# Fitting a helical minibinder to an aromatic beta-barrel

Aromatic rings offer a binder plenty of surface, but when charged side chains sit among them, covering one can mean burying the other. That is the problem posed by this THAP4-like heme-binding beta-barrel domain-containing protein from the Telluria group.

The target's sequence: MFSLDDFAQLQFLEGRWKGVAPYGKEFFEEYTRPEPAVFQSHRFPDSAFTGHTDGATISLKDGEVISQWGEYTWKASSIGADSAAFEPVNAPSQFVWRRVDDATLEARQHWTADGKAQEFTLQLTKLN

The starting binder, a 63-residue minibinder with three helices: SDGLTEEEHLRIIRARLPIPATKEKREVQRELREAAKLGPRARRRAVREVYRHVERILDAMFQ

Folding the sequences together gives this model.
């Protein structure tokens, strides 16, 4: 069970970020907190941060924290001041955010393929 | 036409892109099978759309 204070620790995600997708293209991502129980991400094609089409909604409801992107859903298993772990509910992988430092965020994905553990790490760099 | 089979396209997608999702993999495979039935120009366009679909899947997974 997560409290609103527990949920608020996800504020380490807030801001504007740049990353490189697994397929090699740069992307730009903004996390905002439109409501006390909601964080919202949006992805943008360039650093103008206009015209988004995709993103995740992360919400607290009845003590549970759910991230939803399109049809994919995850449930938080841990939330801290500089990290958070999400387990798949209707999604192919688990992921963990970790705030490496003031300007660097890592998103590490975990899954199993052909009986072997797999991992991929996405690095986000904070913009001004 | 690019001369590649659906299996070769799927292998390339799997080798270059870490798609963990069994459901999405099946959808991509089905789309490649449908693309294989088209003439060369239409097939090339359909295969490009399959690759774009894979990118959208990965964007959602790799937050």
């Amino acid at each position: 069970m997560f409290s609103l204070d527990d949920f608020a620790q996800l504020q380490f995600l807030e801001g504007r970020w740049k990353g490189v997708a697994p397929y090699g293209k740069e992307f730009f991502e903004e996390y905002t907190r439109p409501e006390p129980a909601v964080f919202q991400s949006h992805r943008f094609p360039d650093s103008a941060f206009t015209g988004h089409t995709d993103g995740a909604t992360i919400s607290l409801k009845d003590g549970e924290v759910i991230s939803q992107w399109g049809e994919y859903t995850w449930k938080a298993s841990s939330i801290g001041a500089d990290s958070a772990a999400f387990e798949p509910v209707n999604a192919p992988s688990q992921f963990v955010w970790r705030r490496v430092d003031d300007a660097t965020l890592e998103a590490r994905q975990h899954w199993t393929a052909d009986g072997k553990a797999q991992e991929f790490t996405l690095q986000l760099t904070k913009l001004n | 036409s690019d001369g590649l089979t659906e299996e070769e396209h799927l292998r390339i997608i799997r080798a270059r892109l870490p798609i963990p999702a069994t459901k999405e993999k099946r959808e991509v495979q089905r789309e490649l099978r449908e693309a294989a039935k088209l003439g060369p120009r239409a097939r090339r366009r359909a295969v490009r759309e399959v690759y774009r679909h894979v990118e959208r899947i990965l964007d959602a997974m790799f937050q």

Every structure and outcome here is computed by a model, and none is measured in an experiment. Each variant is built on the current lead and compared with it. Target residues are labelled as such; all others are the binder's.

## 1. E55A and D59N

Q: Is the binder improved by E55A with D59N?

A: It appears not; predicted binding worsens. In helix 3, E55 pairs with target K25 and D59 with target R43, and both touch target Y23. Removing both charges leaves no reliable pose, so neither replacement can be blamed alone.

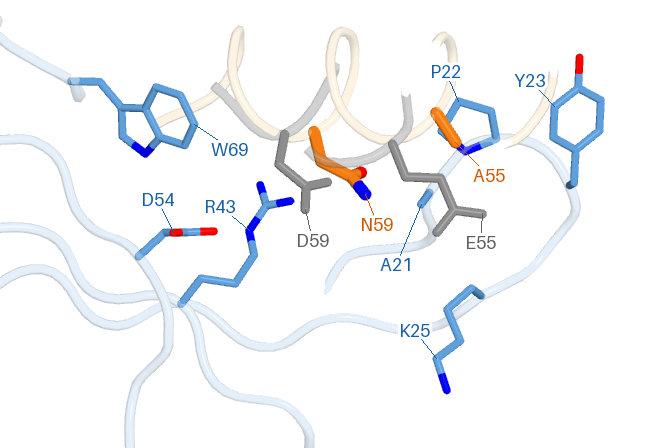
E55A and D59N near target Y23, K25 and R43, with old side chains gray, new ones orange and target residues blue. Dashes in these pictures mark polar contacts in a single prediction; the text follows the consensus of the predictions, so the two can differ.

## 2. P18R

Q: Should I worry about P18R?

A: No, it should enhance binding, and it becomes the current lead. The helix 1 proline rests against target P22 and W111, whereas arginine finds no lasting partner. The benefit may come from freeing the backbone: I19 gains a backbone hydrogen bond to target W111 and, like R16, meets target Y23.

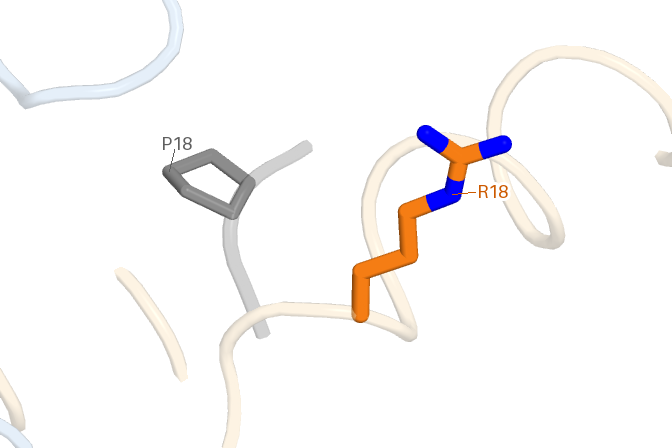
P18R, with the old binder laid onto the new pose and no target residue close enough to draw.

## 3. E24Q

Q: How does E24Q affect the bound state?

A: The model stabilises it, so E24Q is kept. Both versions of this helix 2 residue lean on target P92. Shedding a negative charge may suit the neighbourhood of target E71, though the visible gains lie elsewhere: D59 pairs with target R43 and reaches target W69.

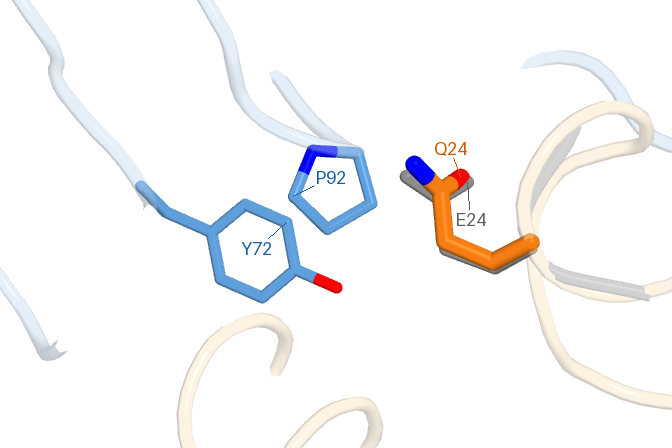
E24Q beside target Y72 and P92.

## 4. M61W

Q: How does binding shift, if at all, with M61W?

A: It shifts sharply downward in the prediction. The helix 3 methionine lies against target P92 and W111; tryptophan trades the latter for target Y72. I19 also loses its hold on target Y23 and W111, suggesting that the rigid ring displaces the binder.

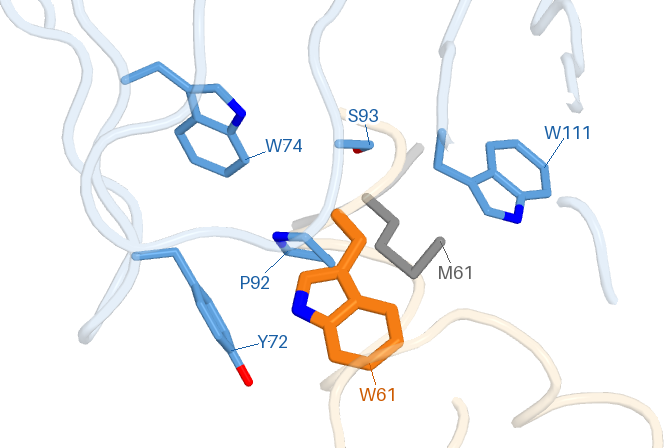
M61W among target Y72, P92 and W111.

## 5. Q63N

Q: Does Q63N improve or worsen binding?

A: It greatly worsens predicted binding. The shorter C-terminal amide still touches target W69 and F95, but a backbone hydrogen bond to target W97 disappears. That small change does not readily explain so large a drop.

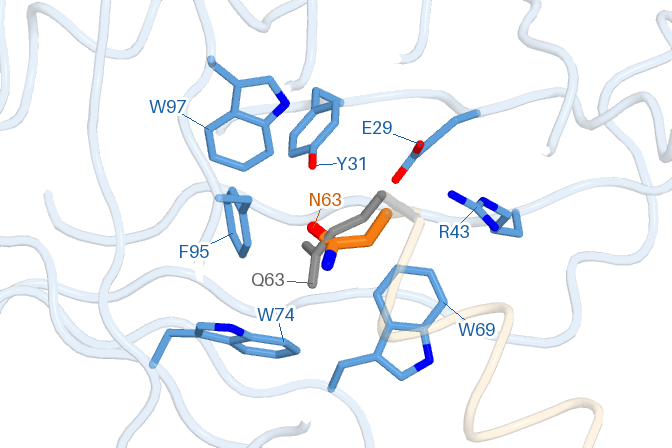
Q63N near target W69, F95 and W97.

## 6. A21D

Q: Would binding suffer with A21D?

A: Yes, it is expected to suffer badly. This loop alanine sits against target P92, while aspartate makes no stable contact. Neighbouring T22 loses its hydrogen bonds to the backbone of target T112 and D114. A carboxylate probably fits this close, nonpolar spot poorly.

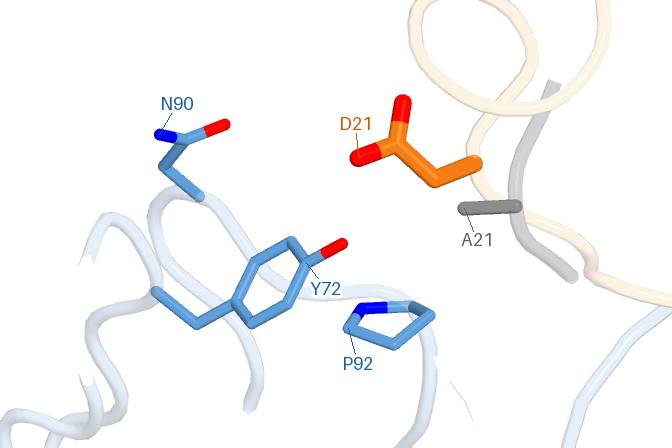
A21D near target Y72 and P92, with the old binder laid onto the new pose.

## 7. L58E

Q: Does L58E make a better binder?

A: Apparently not; modelled binding weakens. The helix 3 leucine covers target Y23, which glutamate only grazes, and D59 loses target W69. The tyrosine ring seems to favor a hydrophobic partner here.

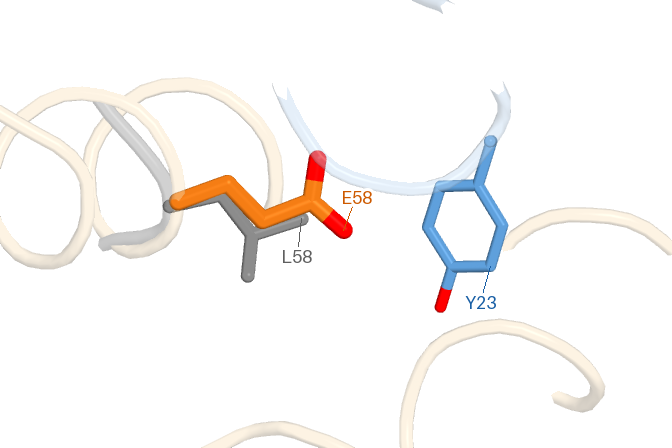
L58E beside target Y23.

## 8. A21S and I57S

Q: Are A21S and I57S cause for concern?

A: Yes, binding is predicted to worsen greatly. Loop residue A21 rests on target P92, and I57 in helix 3 just brushes target Y72. With two serines, the model cannot settle on a pose. Lost nonpolar contact or a less stable helix could be responsible.

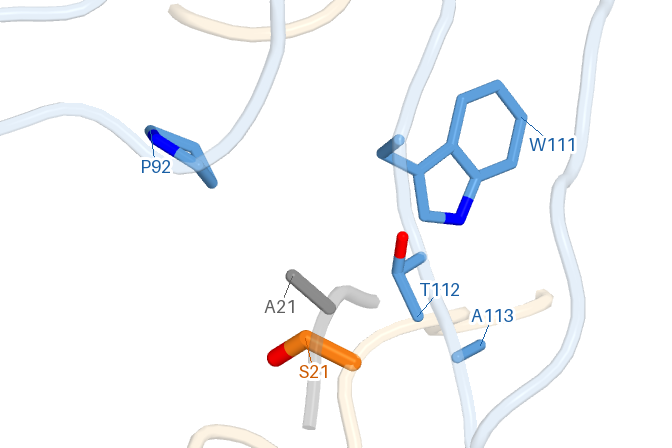
A21S near target P92 and W111, with the variant laid onto the earlier design's pose.

## 9. D59Q and A60P

Q: What do D59Q and A60P do to the bound state?

A: They strongly destabilise it in the model, leaving no trustworthy pose. Glutamine removes the charge paired with target R43. Proline replaces an alanine nestled against target W69 and Y72 and may distort helix 3. Their effects cannot be separated.

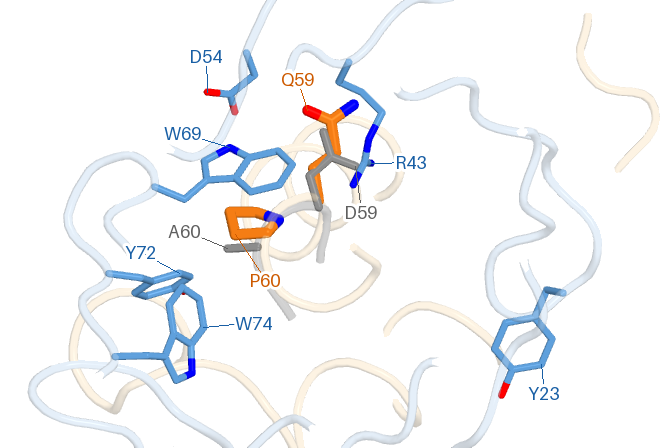
D59Q and A60P near target R43, W69 and Y72.

## 10. D59E

Q: Does binding shift with D59E?

A: The prediction shifts far downward. Glutamate keeps the charge, still touches target W69 and remains near the acidic target D54. Yet it loses both the salt bridge and the backbone hydrogen bond to target R43. One extra methylene seems too much for this space.

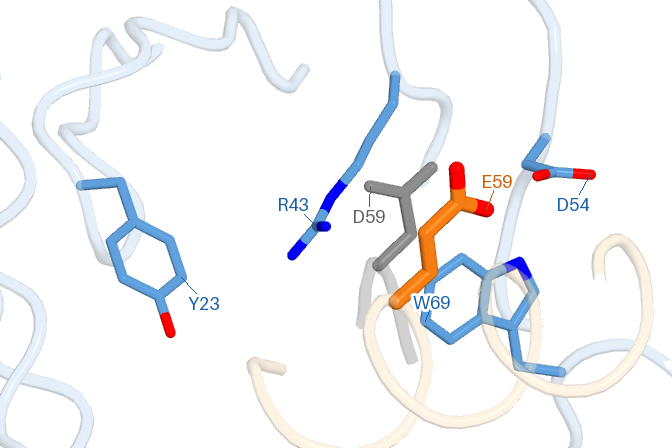
D59E among target R43, D54 and W69.

## 11. K25E

Q: Does the binder's K25E help or hurt?

A: It hurts predicted binding substantially. This helix 2 lysine forms a salt bridge with target D114. Glutamate finds no steady partner and is probably repelled, while I19 and L58 both slip off target Y23.

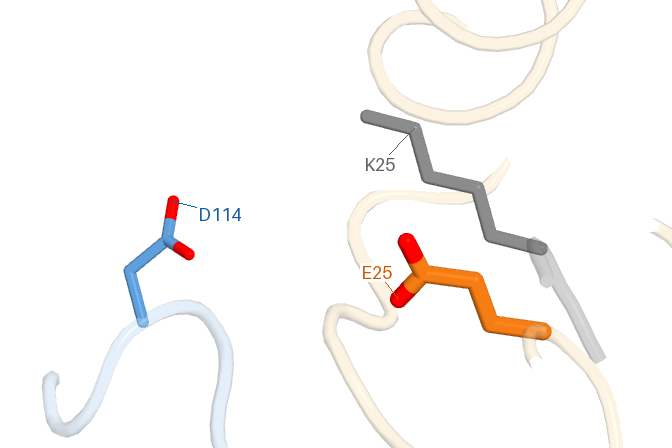
The binder's K25E near target D114.

## 12. I19Y and P20L

Q: If I19Y and P20L are made, does binding suffer?

A: No, predicted binding improves, and both join the current lead. Tyrosine in helix 1 keeps isoleucine's contact with target Y23 and its backbone bond to target W111, and adds target P22. In the loop, leucine only skims target W111 and A113, as proline does. The broader ring is a plausible cause, but neither replacement is tested alone.

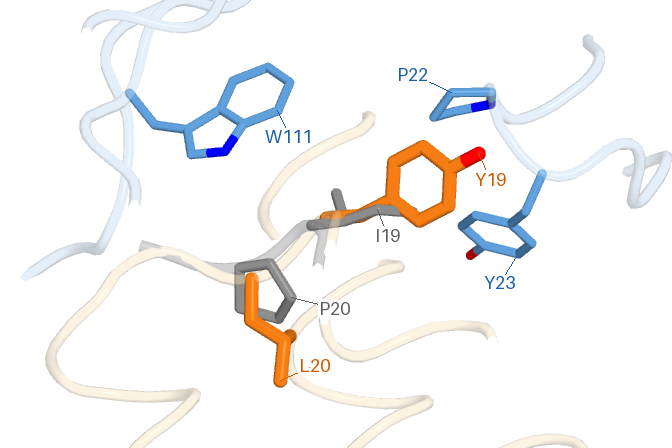
I19Y and P20L near target P22, Y23 and W111.

## 13. D59R and Q63Y

Q: Is the binder improved by D59R with Q63Y?

A: It appears not; computed binding is much worse. Arginine keeps the backbone bond to target R43 but replaces the salt bridge with a like charge. The terminal tyrosine leaves target W69 and F95 for target K25, F27 and R43. Either change could be costly.

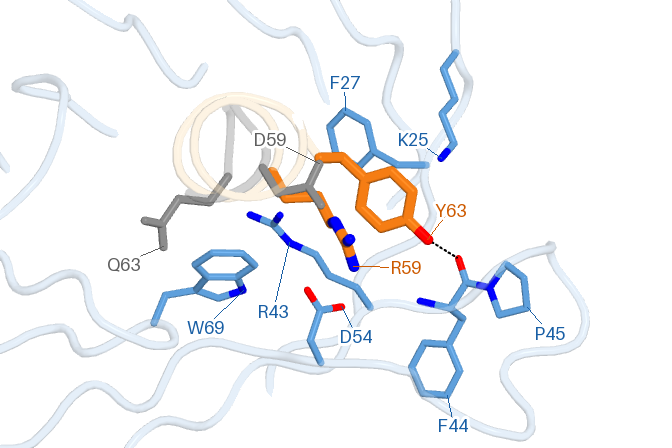
D59R and Q63Y near target K25, F27 and R43, with the old binder laid onto the new pose.

## 14. Y19W and D59S

Q: Should Y19W with D59S worry me?

A: No, predicted binding stays about level, so the current lead stands. Tryptophan retains tyrosine's contacts and adds packing against target W111. Serine gives up the salt bridge to target R43 but keeps the backbone bond and the contact with target W69. The bridge may be dispensable, or the larger ring may offset its loss.

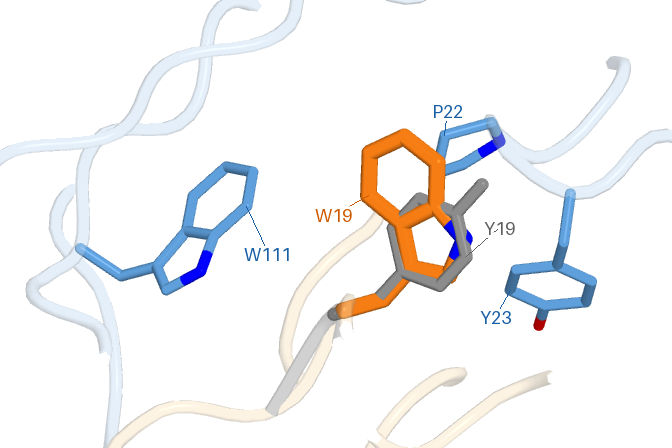
Y19W against target P22, Y23 and W111.

## 15. L20V and A60W

Q: How does the bound state respond to L20V and A60W?

A: It is destabilised in the model. Valine, like leucine, hardly reaches target W111 and A113. Tryptophan adds target G70 and E71 to alanine's partners, target W69 and Y72, but F62 loses target Y23 and L122. Bulk at 60 may shift the binder's tail, though valine could contribute.

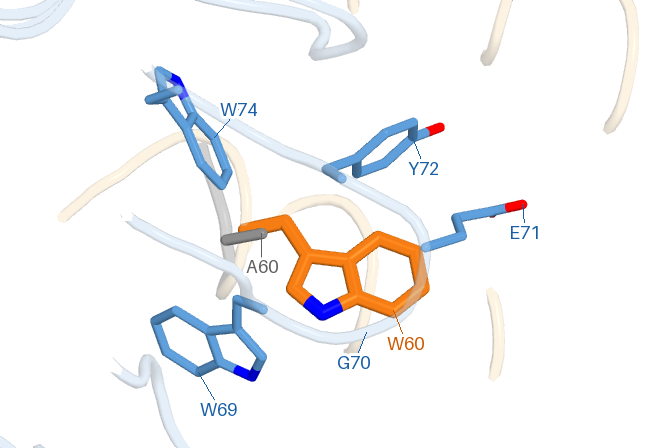
A60W against target W69, G70, E71 and Y72.

## 16. Q24V

Q: Which way, if any, does Q24V move binding?

A: Downward, by the prediction. Glutamine lies against target P92, whereas valine makes only glancing contact with target P92 and Y72. It probably lacks the reach, and its branched shape is less suited to helix 2.

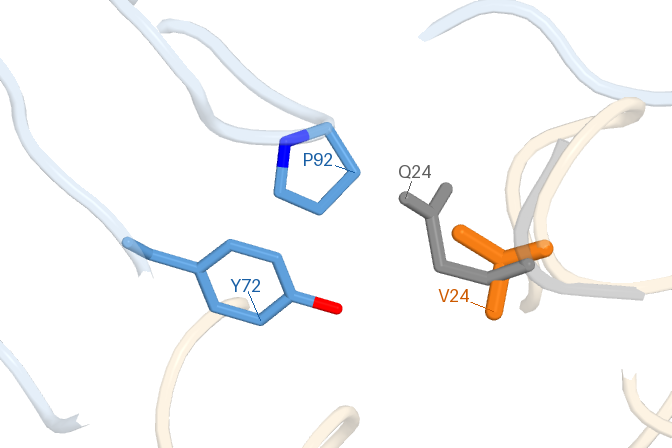
Q24V near target Y72 and P92.

## 17. F62W

Q: Does F62W improve or worsen binding?

A: Neither; it looks neutral in the model and is not kept. Near the C-terminus, phenylalanine contacts target P22, Y23, Q109, W111 and L122. Tryptophan drops target Q109, adds target A21, F27 and F120, and hydrogen-bonds to target Y23. The pocket seems to accept either ring, without rewarding the extra contacts.

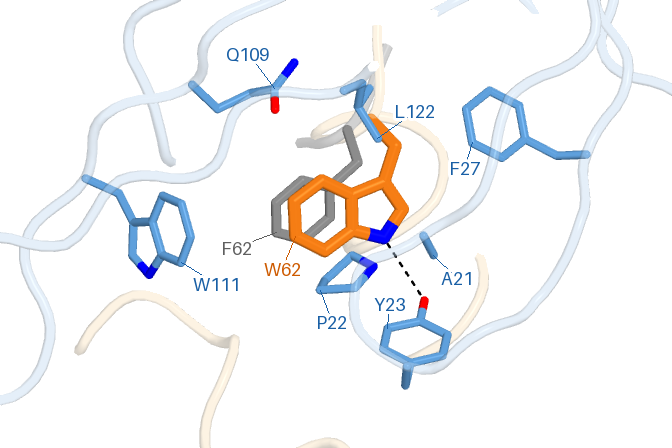
F62W among target P22, Y23, F27, W111 and L122.

## 18. Q63S

Q: Would Q63S cost any binding?

A: No, binding is expected to hold roughly steady, and the current lead stays. Serine keeps target W69 but loses target F95 and the backbone bond to target Q109, which M61 now supplies. Since this smaller residue is tolerated, shortness alone cannot explain the Q63N result.

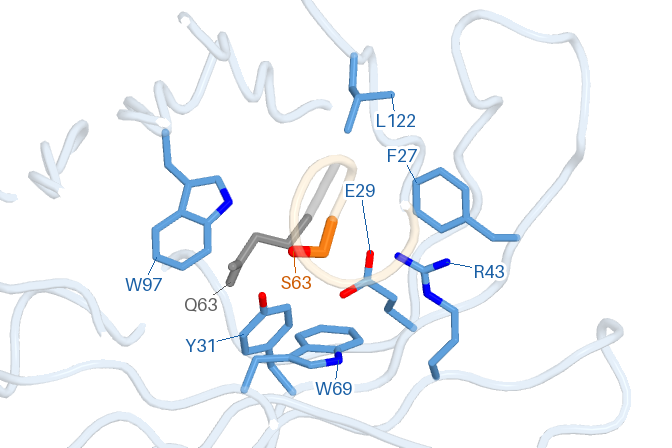
Q63S near target R43, W69 and W97.

## 19. E55K and Q63E

Q: Do E55K and Q63E improve the binder?

A: It seems not; predicted binding falls steeply. Lysine turns the salt bridge with target K25 into a meeting of like charges. The terminal glutamate pairs with that target lysine instead, abandoning target W69 and F95, and F62 loses its backbone bond to target R43. Repulsion and the relocated tail may both contribute.

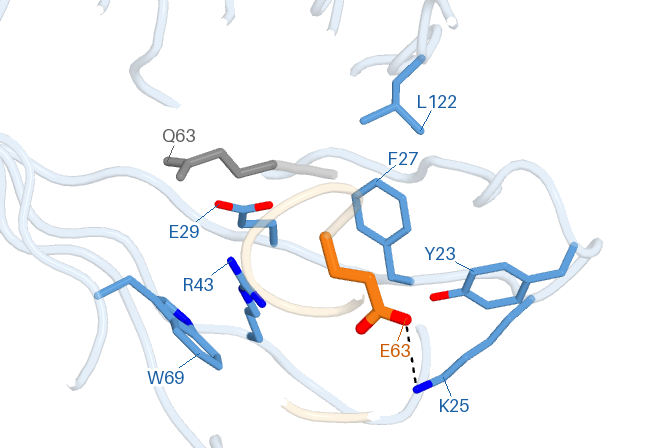
Q63E near target K25, F27 and R43.

## What this target wants

The best design is variant 12, carrying P18R, I19Y, P20L and E24Q. It has a confidently modelled interface and is predicted to bind far better than the start.

Its sequence: SDGLTEEEHLRIIRARLRYLATKQKREVQRELREAAKLGPRARRRAVREVYRHVERILDAMFQ

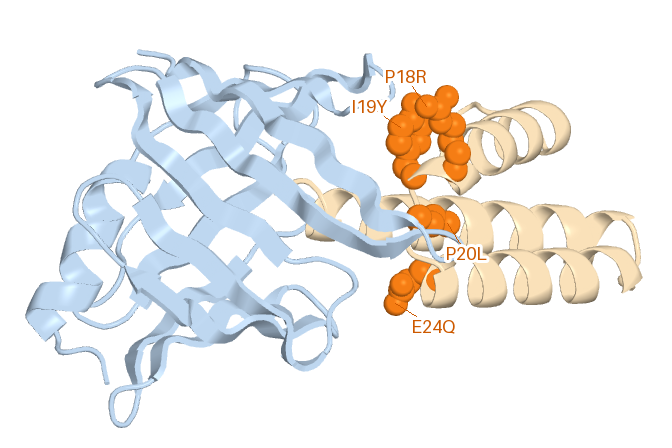
The final complex, with the target pale blue, the binder pale orange and side chains that differ from the start as orange spheres.

The predictions favor hydrophobic cover for target P22, Y23 and W111: an aromatic ring at 19, leucine at 58, flexible methionine at 61, and phenylalanine or tryptophan at 62. Arginine beats proline at 18, perhaps by letting the next residue's backbone reach target W111. Against target P92, they favor alanine at 21 and glutamine at 24.

Around those contacts, the preferred design pairs K25 with target D114, E55 with target K25, and D59 with target R43, although serine at 59 is tolerated alongside W19. Alanine at 60 and glutamine or serine at 63 sit against target W69.

The predictions argue against acids at 21, 24, 25 and 58, glutamate at 59, tryptophan at 61, valine at 24 and asparagine at 63. Paired replacements also counsel caution over positive charges at 55 or 59, proline or bulk at 60, and anything that draws the terminus away from target W69.